# Fitting a nanobody to a helical site on a MerR family protein

The chemical problem at this site was how to cover hydrophobic side chains without stranding the charged and polar groups among them. The target, a probable transcriptional regulator of the MerR family, presented a largely helical surface where leucine, valine and phenylalanine sat alongside arginine, glutamine and acidic residues.

Target sequence: MDDDGEGKLLAISEMSDLFGVTLRTLRFYEEKGLINPVRKGARRFYTSRDVGRMRVILQAKKIGLTLVEIRRVIKLVEGGAPRRDQLLELKSICATQQDLLREQHALLQEQVAEVDSVVDSLEKLIAAS

The starting binder was a 123-residue nanobody (VHH): EVQLLESGGGEVQPGGSLRLSCAASGFTLSDYLMSWYRQAPGKQREWVSTIYEGGGALYAESVKGRFTISRDNAKNTLYLQMSSLRAEDTAVYYCATPPYKLLFGRGDEIAYWGQGTLVTVKP

The predicted pose of the binder on its target:
Amino acid sequence: MDDDGEGKLLAISEMSDLFGVTLRTLRFYEEKGLINPVRKGARRFYTSRDVGRMRVILQAKKIGLTLVEIRRVIKLVEGGAPRRDQLLELKSICATQQDLLREQHALLQEQVAEVDSVVDSLEKLIAAS
Amino acid sequence: EVQLLESGGGEVQPGGSLRLSCAASGFTLSDYLMSWYRQAPGKQREWVSTIYEGGGALYAESVKGRFTISRDNAKNTLYLQMSSLRAEDTAVYYCATPPYKLLFGRGDEIAYWGQGTLVTVKP
């Protein structure tokens, strides 16, 4: 845990190496307002707040949250609400995503079964030709 | 169940080196950030180093340039290579991880600690 948020700055290459992301990815999240590096001339420097935000972004991305949802999660985590209330809201956001992913998984299973049937039928037609 | 087991501590002369290990079980170590902390007698536990999911690392200013955090994914093991050791590095060293499956945890939500391994740097 880095407790020196405004005093310790990372260059863009250090930030990229820390998270295993490209420079383009870091610039994309800056453009979307999700991370806010400090400018010193032409160079970007990232604070401990930006490091924390990047962790949240990557965690949310891993479970398929959209940029809008990621922004909501960052606002929630950085807000002043009691931690229990934050966790309840995070649970709600993630449970909604869980339901969506389970629905998509079921639909995909149906599509795989249909394609399997089509491939079987095509094999029979080929054999008869 | 998550378990963290530190080893590699011992006595060393000033300027010497030690390599600490933390064997992890119950989760895949490389998917999460992992940290080393230390606690000298009568003092509060202090952060030493963290390795992030991408393999990059951060260090406390007091150990920068002397300590290196790393991991071996095949052995599911975290390491802390310590060199140029000083008397003030004497402490029990702990590895730590956030709660398994707590995706949006804050940095102060360390849920799993190892038992610790003692490093003593002789005066």

All structures and binding outcomes here were computed, and none was measured. Each mutant was built on and compared with the best design up to that point, called the current lead. Numbering runs sequentially along each chain and follows no antibody scheme.

In the starting model, the binder's CDR2 lay against target Leu10, Leu18, Phe19, Val51 and Arg55. CDR3 placed Phe104 among target Val56, Gln59, Ala60, Val73, Leu90 and Cys94.

## p.Thr50Ser and p.Leu103Ala

The pair p.Thr50Ser and p.Leu103Ala was predicted to enhance affinity and became the current lead. Binder position 50, in CDR2, made no steady target contact before or after. In CDR3, Leu103 had rested on target Gln59 and Ile63, whereas alanine only grazed Gln59. Reduced contact did not explain the gain, and neither mutation was tested alone.

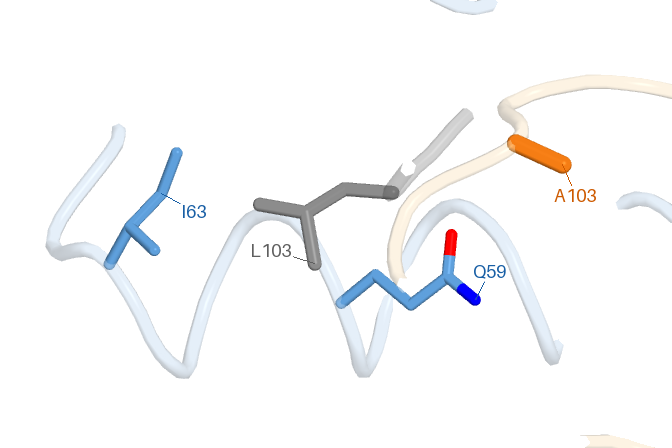
The p.Leu103Ala site, with the old side chain in gray, the new one in orange, and target Gln59 and Ile63 in blue. Each close-up shows one of several predicted models, with close polar atoms joined by dashes; the text follows the consensus of the predictions, so the two can differ.

## p.Ser50Thr and p.Ala57Thr

The mutant carrying p.Ser50Thr and p.Ala57Thr was predicted to bind about as tightly as the current lead and was not kept. In CDR2, Thr50 brushed target Asp3, and Thr57 skimmed target Leu18 as alanine had. Binder Tyr52 lost its packing against target Phe19. The tolerance for threonine at position 50 hinted that p.Leu103Ala had driven the earlier gain, although the second mutation clouded that comparison.

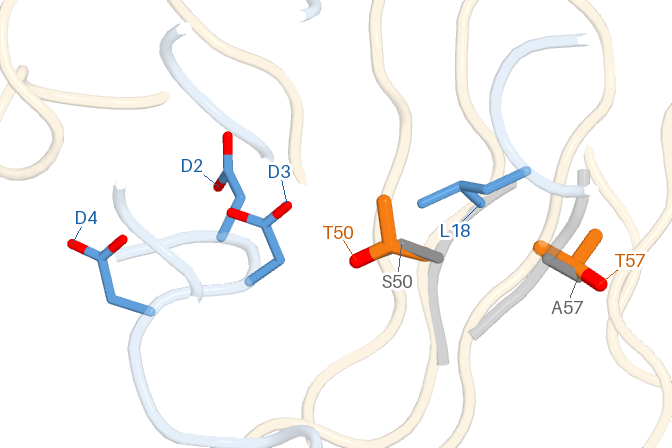
Mutations p.Ser50Thr and p.Ala57Thr with target Asp2, Asp3, Asp4 and Leu18.

## p.Gly56His

Applied to this binder, p.Gly56His was predicted to be strongly detrimental, so glycine stayed. Gly56, in CDR2, had lightly touched target Asp17 and Leu18, and the histidine mutant could not be placed reliably on the target. There may have been too little room for a ring.

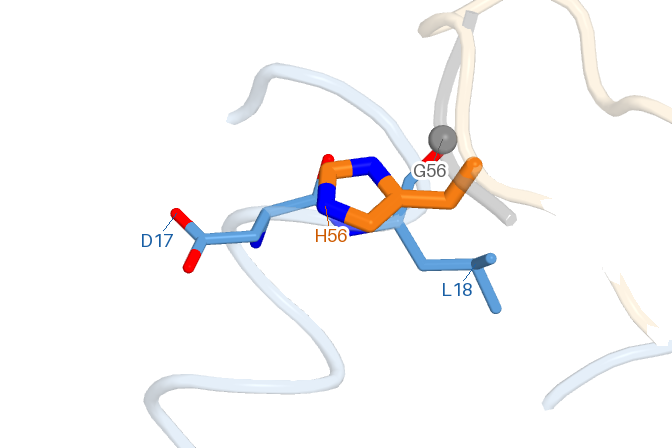
Mutation p.Gly56His with target Asp17 and Leu18.

## p.Leu58Ile

The prediction for p.Leu58Ile was reduced affinity, and the current lead stood. Binder Leu58, in CDR2, had packed against target Leu10 and Leu18, but isoleucine gave no dependable pose. The two residues are similarly hydrophobic, so branching closer to the backbone probably spoiled the fit.

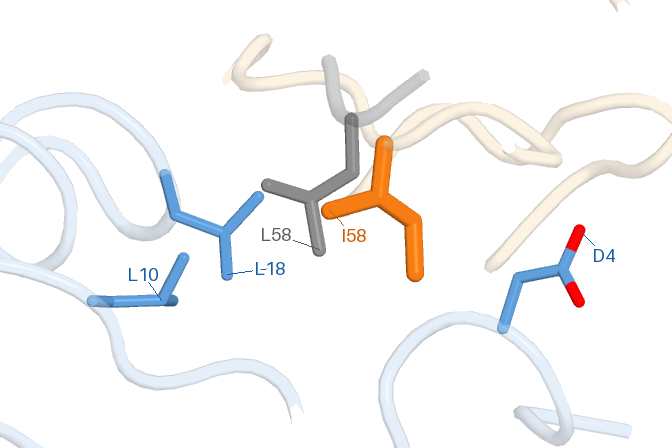
Mutation p.Leu58Ile with target Asp4, Leu10 and Leu18.

## p.Leu33Trp, p.Tyr52Met and p.Ile110Leu

With p.Leu33Trp, p.Tyr52Met and p.Ile110Leu, modelled binding was far weaker than for the current lead, and the set was dropped. Leu33 in CDR1 had leaned on target Arg55, while Tyr52 in CDR2 had covered target Leu18, Phe19, Val51 and Arg55. Ile110 in CDR3 had no steady partner on the target. No trustworthy pose emerged. Crowding at position 33 or loss of the ring at 52 was plausible, but the effects could not be separated.

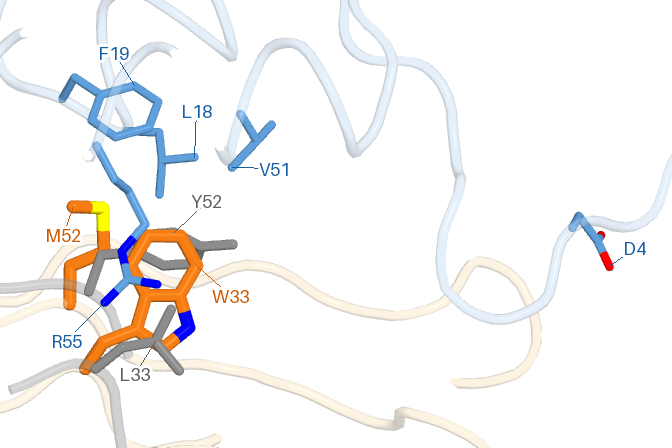
Mutations p.Tyr52Met and p.Leu33Trp with target Leu18, Phe19, Val51 and Arg55.

## p.Ala57Met and p.Leu102Tyr

Together, p.Ala57Met and p.Leu102Tyr were predicted to be neutral for binding and were not carried forward. Binder Met57 still only grazed target Leu18, and Tyr102 in CDR3 lay against target Gln59 as leucine had. The larger side chains found no new partners. A salt bridge appeared between framework Lys64 and target Glu14, with no evident net benefit.

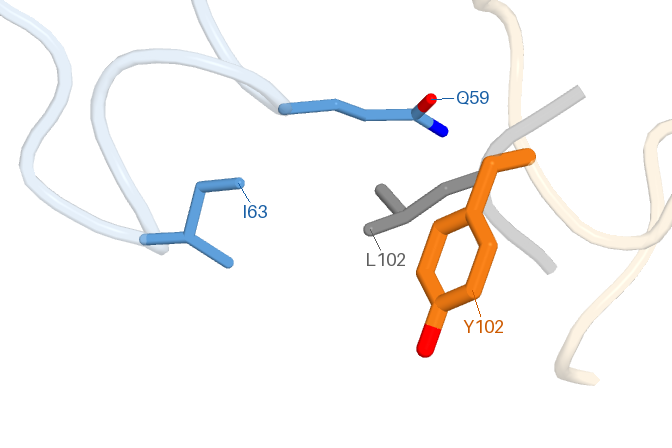
Mutation p.Leu102Tyr with target Gln59 and Ile63.

## p.Tyr52Trp and p.Glu53Asp

The combination of p.Tyr52Trp and p.Glu53Asp was computed to reduce affinity sharply and was discarded. Binder Tyr52 had sat on the patch around target Phe19, with neighbouring Glu53 forming a salt bridge to target Arg55. The mutant had no reliable pose. Both swaps preserved chemical class, but a larger ring or a shorter acid may have broken the geometry.

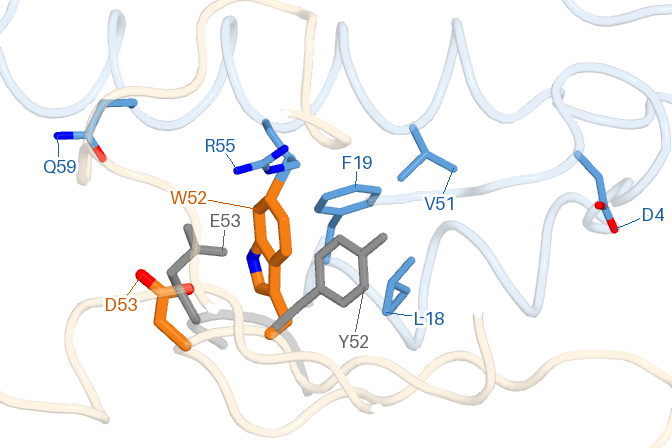
Mutations p.Tyr52Trp and p.Glu53Asp with target Leu18, Phe19, Val51 and Arg55.

## p.Gly107Asn

The p.Gly107Asn mutant was expected to bind about as tightly as the current lead, which stayed in place. Neither residue at this CDR3 position held a steady target contact, consistent with the flat result. Binder Tyr37 and Trp47 picked up packing against target Met1 without apparent advantage.

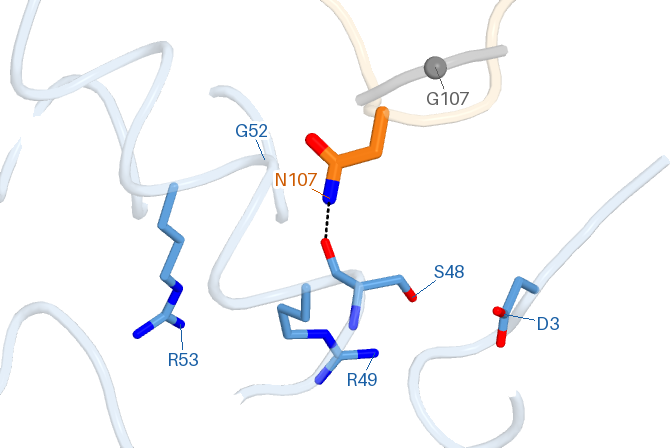
Mutation p.Gly107Asn with target Asp3, Ser48, Arg49, Gly52 and Arg53.

## p.Gly56Ala

On this binder, p.Gly56Ala was predicted to be highly detrimental and was rejected. Glycine's close approach to target Asp17 and Leu18 gave way to an uncertain pose. Since even a methyl group was costly, the position probably needed either glycine's small size or its unusual backbone freedom.

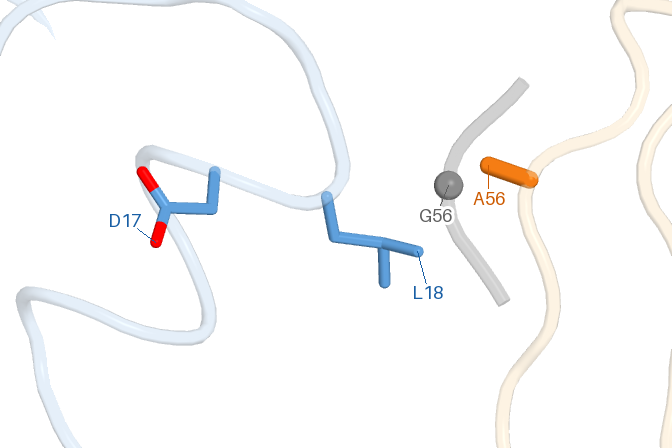
Mutation p.Gly56Ala with target Asp17 and Leu18.

## p.Tyr52Asp, p.Ala103Thr and p.Gly107Lys

For p.Tyr52Asp, p.Ala103Thr and p.Gly107Lys, the prediction was a large loss of affinity, and none was retained. The complex could not be modelled with confidence. Binder Ala103 had only brushed target Gln59, and binder Gly107 had lacked a steady contact. Replacing the binder's well-packed Tyr52 with a carboxylate beside target Leu18, Phe19 and Val51 was the likeliest cause, though it was not isolated.

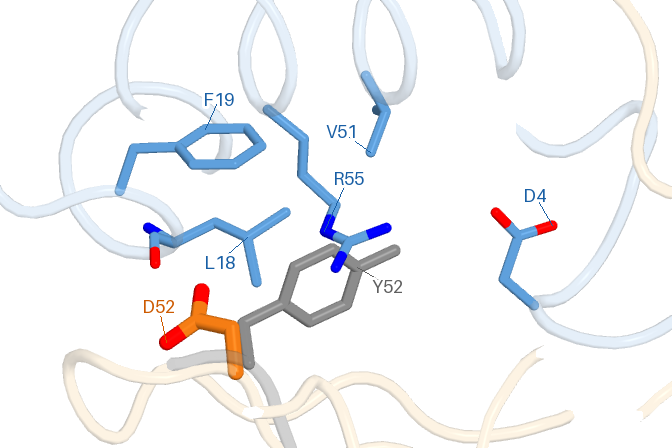
Mutation p.Tyr52Asp, laid onto the earlier design's pose, with target Leu18, Phe19, Val51 and Arg55.

## p.Gly54Gln

The p.Gly54Gln mutant was predicted to bind more tightly than the current lead and replaced it. Gly54 in CDR2 had made no steady contact, whereas glutamine reached target Phe19. Its methylenes and flat amide can both lie against an aromatic ring, so it probably extended the surface that CDR2 covered.

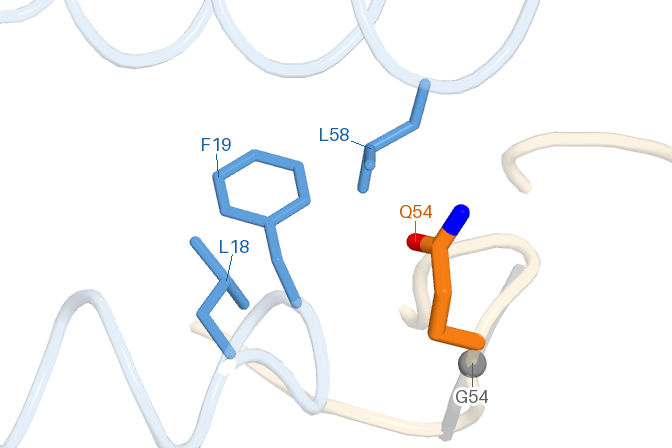
Mutation p.Gly54Gln with target Leu18, Phe19 and Leu58.

## p.Gly56Glu

Introducing p.Gly56Glu was predicted to harm binding severely, and glycine was kept. No credible pose remained to compare with glycine's light contacts on target Asp17 and Leu18. Repulsion from Asp17 may have contributed, but the alanine result suggested that size or backbone shape was explanation enough.

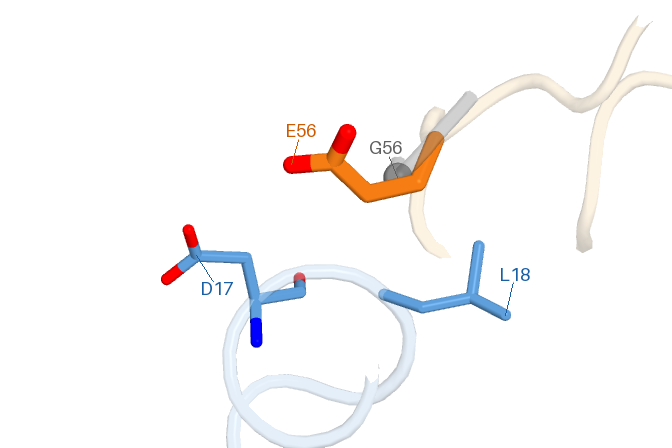
Mutation p.Gly56Glu with target Asp17 and Leu18.

## p.Gly56Leu, p.Leu58Trp and p.Arg106Trp

The set p.Gly56Leu, p.Leu58Trp and p.Arg106Trp was computed to be strongly affinity-reducing and was dropped. Binder Gly56 had skimmed target Asp17 and Leu18, binder Leu58 had rested on target Leu10 and Leu18, and Arg106 in CDR3 had by then only grazed target Arg55. The mutant's placement was unresolved. Losing the glycine could have sufficed, so little could be concluded about either tryptophan.

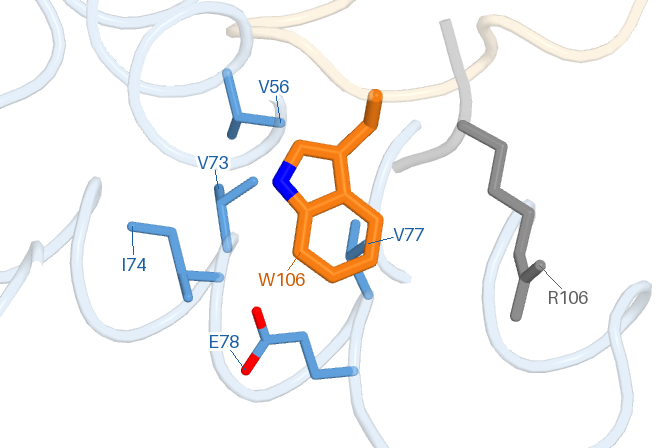
Mutation p.Arg106Trp, laid onto the earlier design's pose, with target Val56, Val73, Ile74, Val77 and Glu78.

## p.Leu102Thr

With p.Leu102Thr, the modelled complex was tighter, and this mutant became the current lead. Binder Leu102 had simply packed against target Gln59, while threonine formed a hydrogen bond to it. The pose also shifted, and binder Ala103 settled against target Val56. Giving the glutamine a polar partner plausibly helped, as may the repositioning.

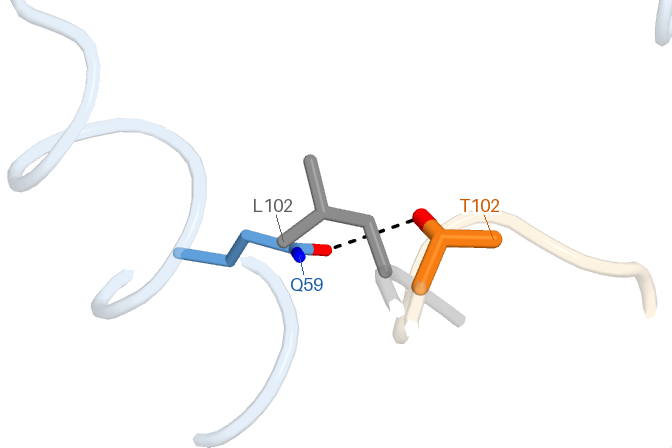
Mutation p.Leu102Thr with target Gln59.

## p.Ser50His

Applied to the current lead, p.Ser50His was predicted to be detrimental, so serine stayed. Binder Ser50 had no steady target contact, and histidine made only a glancing one with target Asp4. That did not explain the loss, although the ring may have disturbed nearby CDR2 residues.

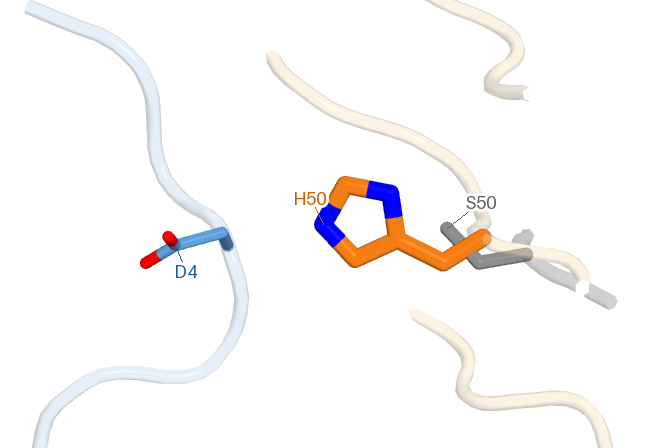
Mutation p.Ser50His with target Asp4.

## p.Arg106Pro

The computed effect of p.Arg106Pro was a steep fall in affinity, and the mutant was set aside. In the current lead, binder Arg106 packed against target Arg83 and Gln86 and hydrogen-bonded to Gln86 and the backbone of target Ala81. Proline yielded no convincing pose. In this sequence context, the loop may have been unable to seat a rigid ring and make up for the lost contacts.

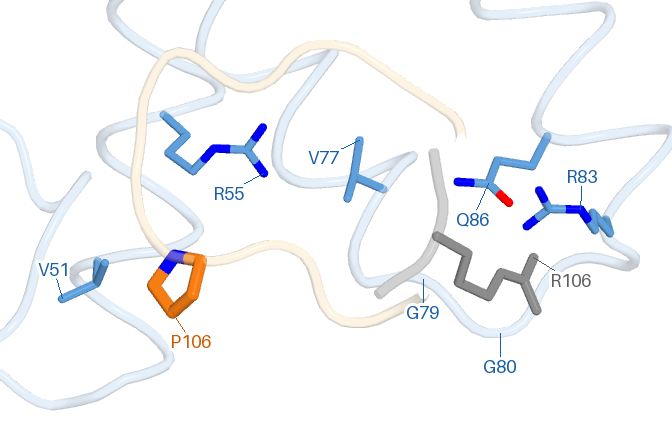
Mutation p.Arg106Pro, laid onto the earlier design's pose, with target Val77, Gly79, Gly80, Arg83 and Gln86.

## p.Gly105Val, p.Arg106Pro and p.Ala111Leu

The mutant combining p.Gly105Val, p.Arg106Pro and p.Ala111Leu was predicted to bind more tightly than the current lead, and all three CDR3 mutations were kept. In place of arginine's contacts, Pro106 nestled against target Val77, Gln86, Leu87 and Leu90 and made a backbone hydrogen bond to target Arg83. Binder Val105 brushed target Val77, as glycine had, and also Arg83. Binder position 111 had no steady contact either way.

Proline alone had fared badly, so one or both companions evidently changed its setting. Neighbouring Val105 may have shaped the loop to present the ring to this hydrophobic patch, but no mutant separated its role from that of Leu111.

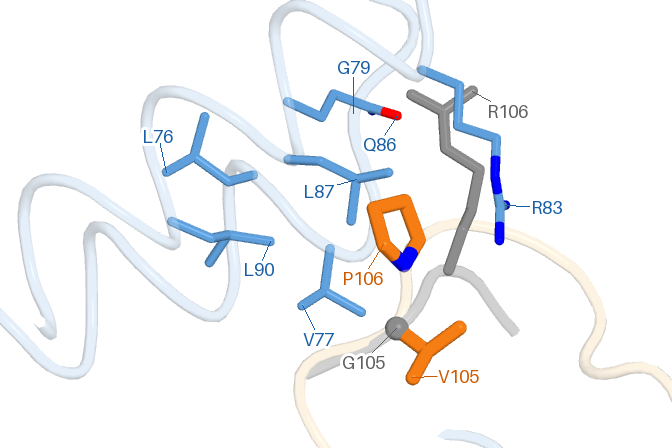
Mutations p.Arg106Pro and p.Gly105Val with target Val77, Arg83, Gln86, Leu87 and Leu90.

## p.Gly56Ala in a different background

In this background, p.Gly56Ala was again predicted to be highly detrimental and was not adopted. This time a pose was available. Where glycine had grazed target Asp17 and Leu18, alanine pressed on Leu18, and binder Gln54 lost its packing against target Phe19. The methyl group may have nudged CDR2 out of its preferred fit.

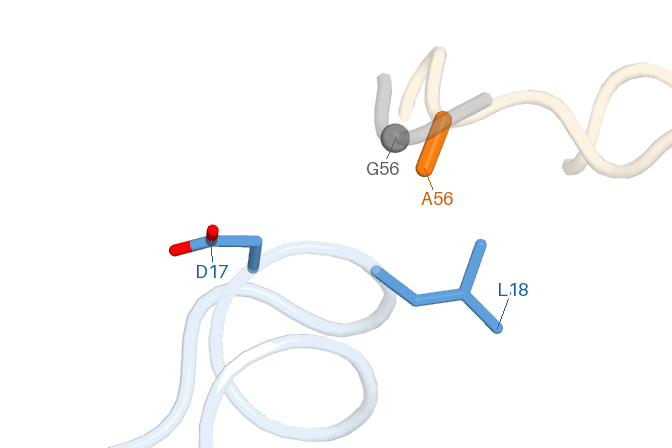
Mutation p.Gly56Ala alongside target Asp17 and Leu18.

## The final design

The best design overall carried p.Thr50Ser, p.Gly54Gln, p.Leu102Thr, p.Leu103Ala, p.Gly105Val, p.Arg106Pro and p.Ala111Leu. Its predicted binding was far better than that of the starting nanobody, and its interface was modelled with confidence.

Final sequence: EVQLLESGGGEVQPGGSLRLSCAASGFTLSDYLMSWYRQAPGKQREWVSSIYEQGGALYAESVKGRFTISRDNAKNTLYLQMSSLRAEDTAVYYCATPPYKTAFVPGDEILYWGQGTLVTVKP

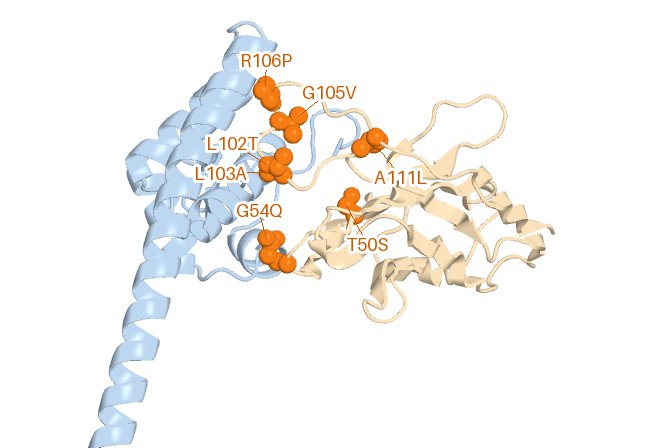
The whole final complex, with the target in pale blue, the binder in pale orange and the side chains that differ from the start as orange spheres.

## What this target wants from a binder

In CDR2, the predictions favored a close fit over the target's hydrophobic patch. Binder Tyr52 covered target Leu18, Phe19, Val51 and Arg55, binder Gln54 reached target Phe19 and Leu58, and the binder's own Leu58 lay on target Leu10 and Leu18. Target Arg55 also received a salt bridge from binder Glu53 and packing from Leu33 in CDR1.

In CDR3, they favored a small hydrogen-bonding residue at 102 to meet target Gln59. The adjacent Ala103 packed against target Arg55 and Val56 and made a backbone hydrogen bond to Gln59. Binder Phe104, which was never varied, set its ring among target Val56, Gln59, Ala60, Ile63, Val73 and Cys94. Binder Pro106 covered the patch around target Val77, Leu87 and Leu90, but was favored only when Val105 and Leu111 came with it.

The clearest thing to avoid, on these predictions, was replacing binder Gly56. They also disfavored isoleucine at binder position 58, histidine at 50 and every combination that removed Tyr52. Larger side chains at binder positions 57, 102 and 107 brought no predicted gain in the mutants tried.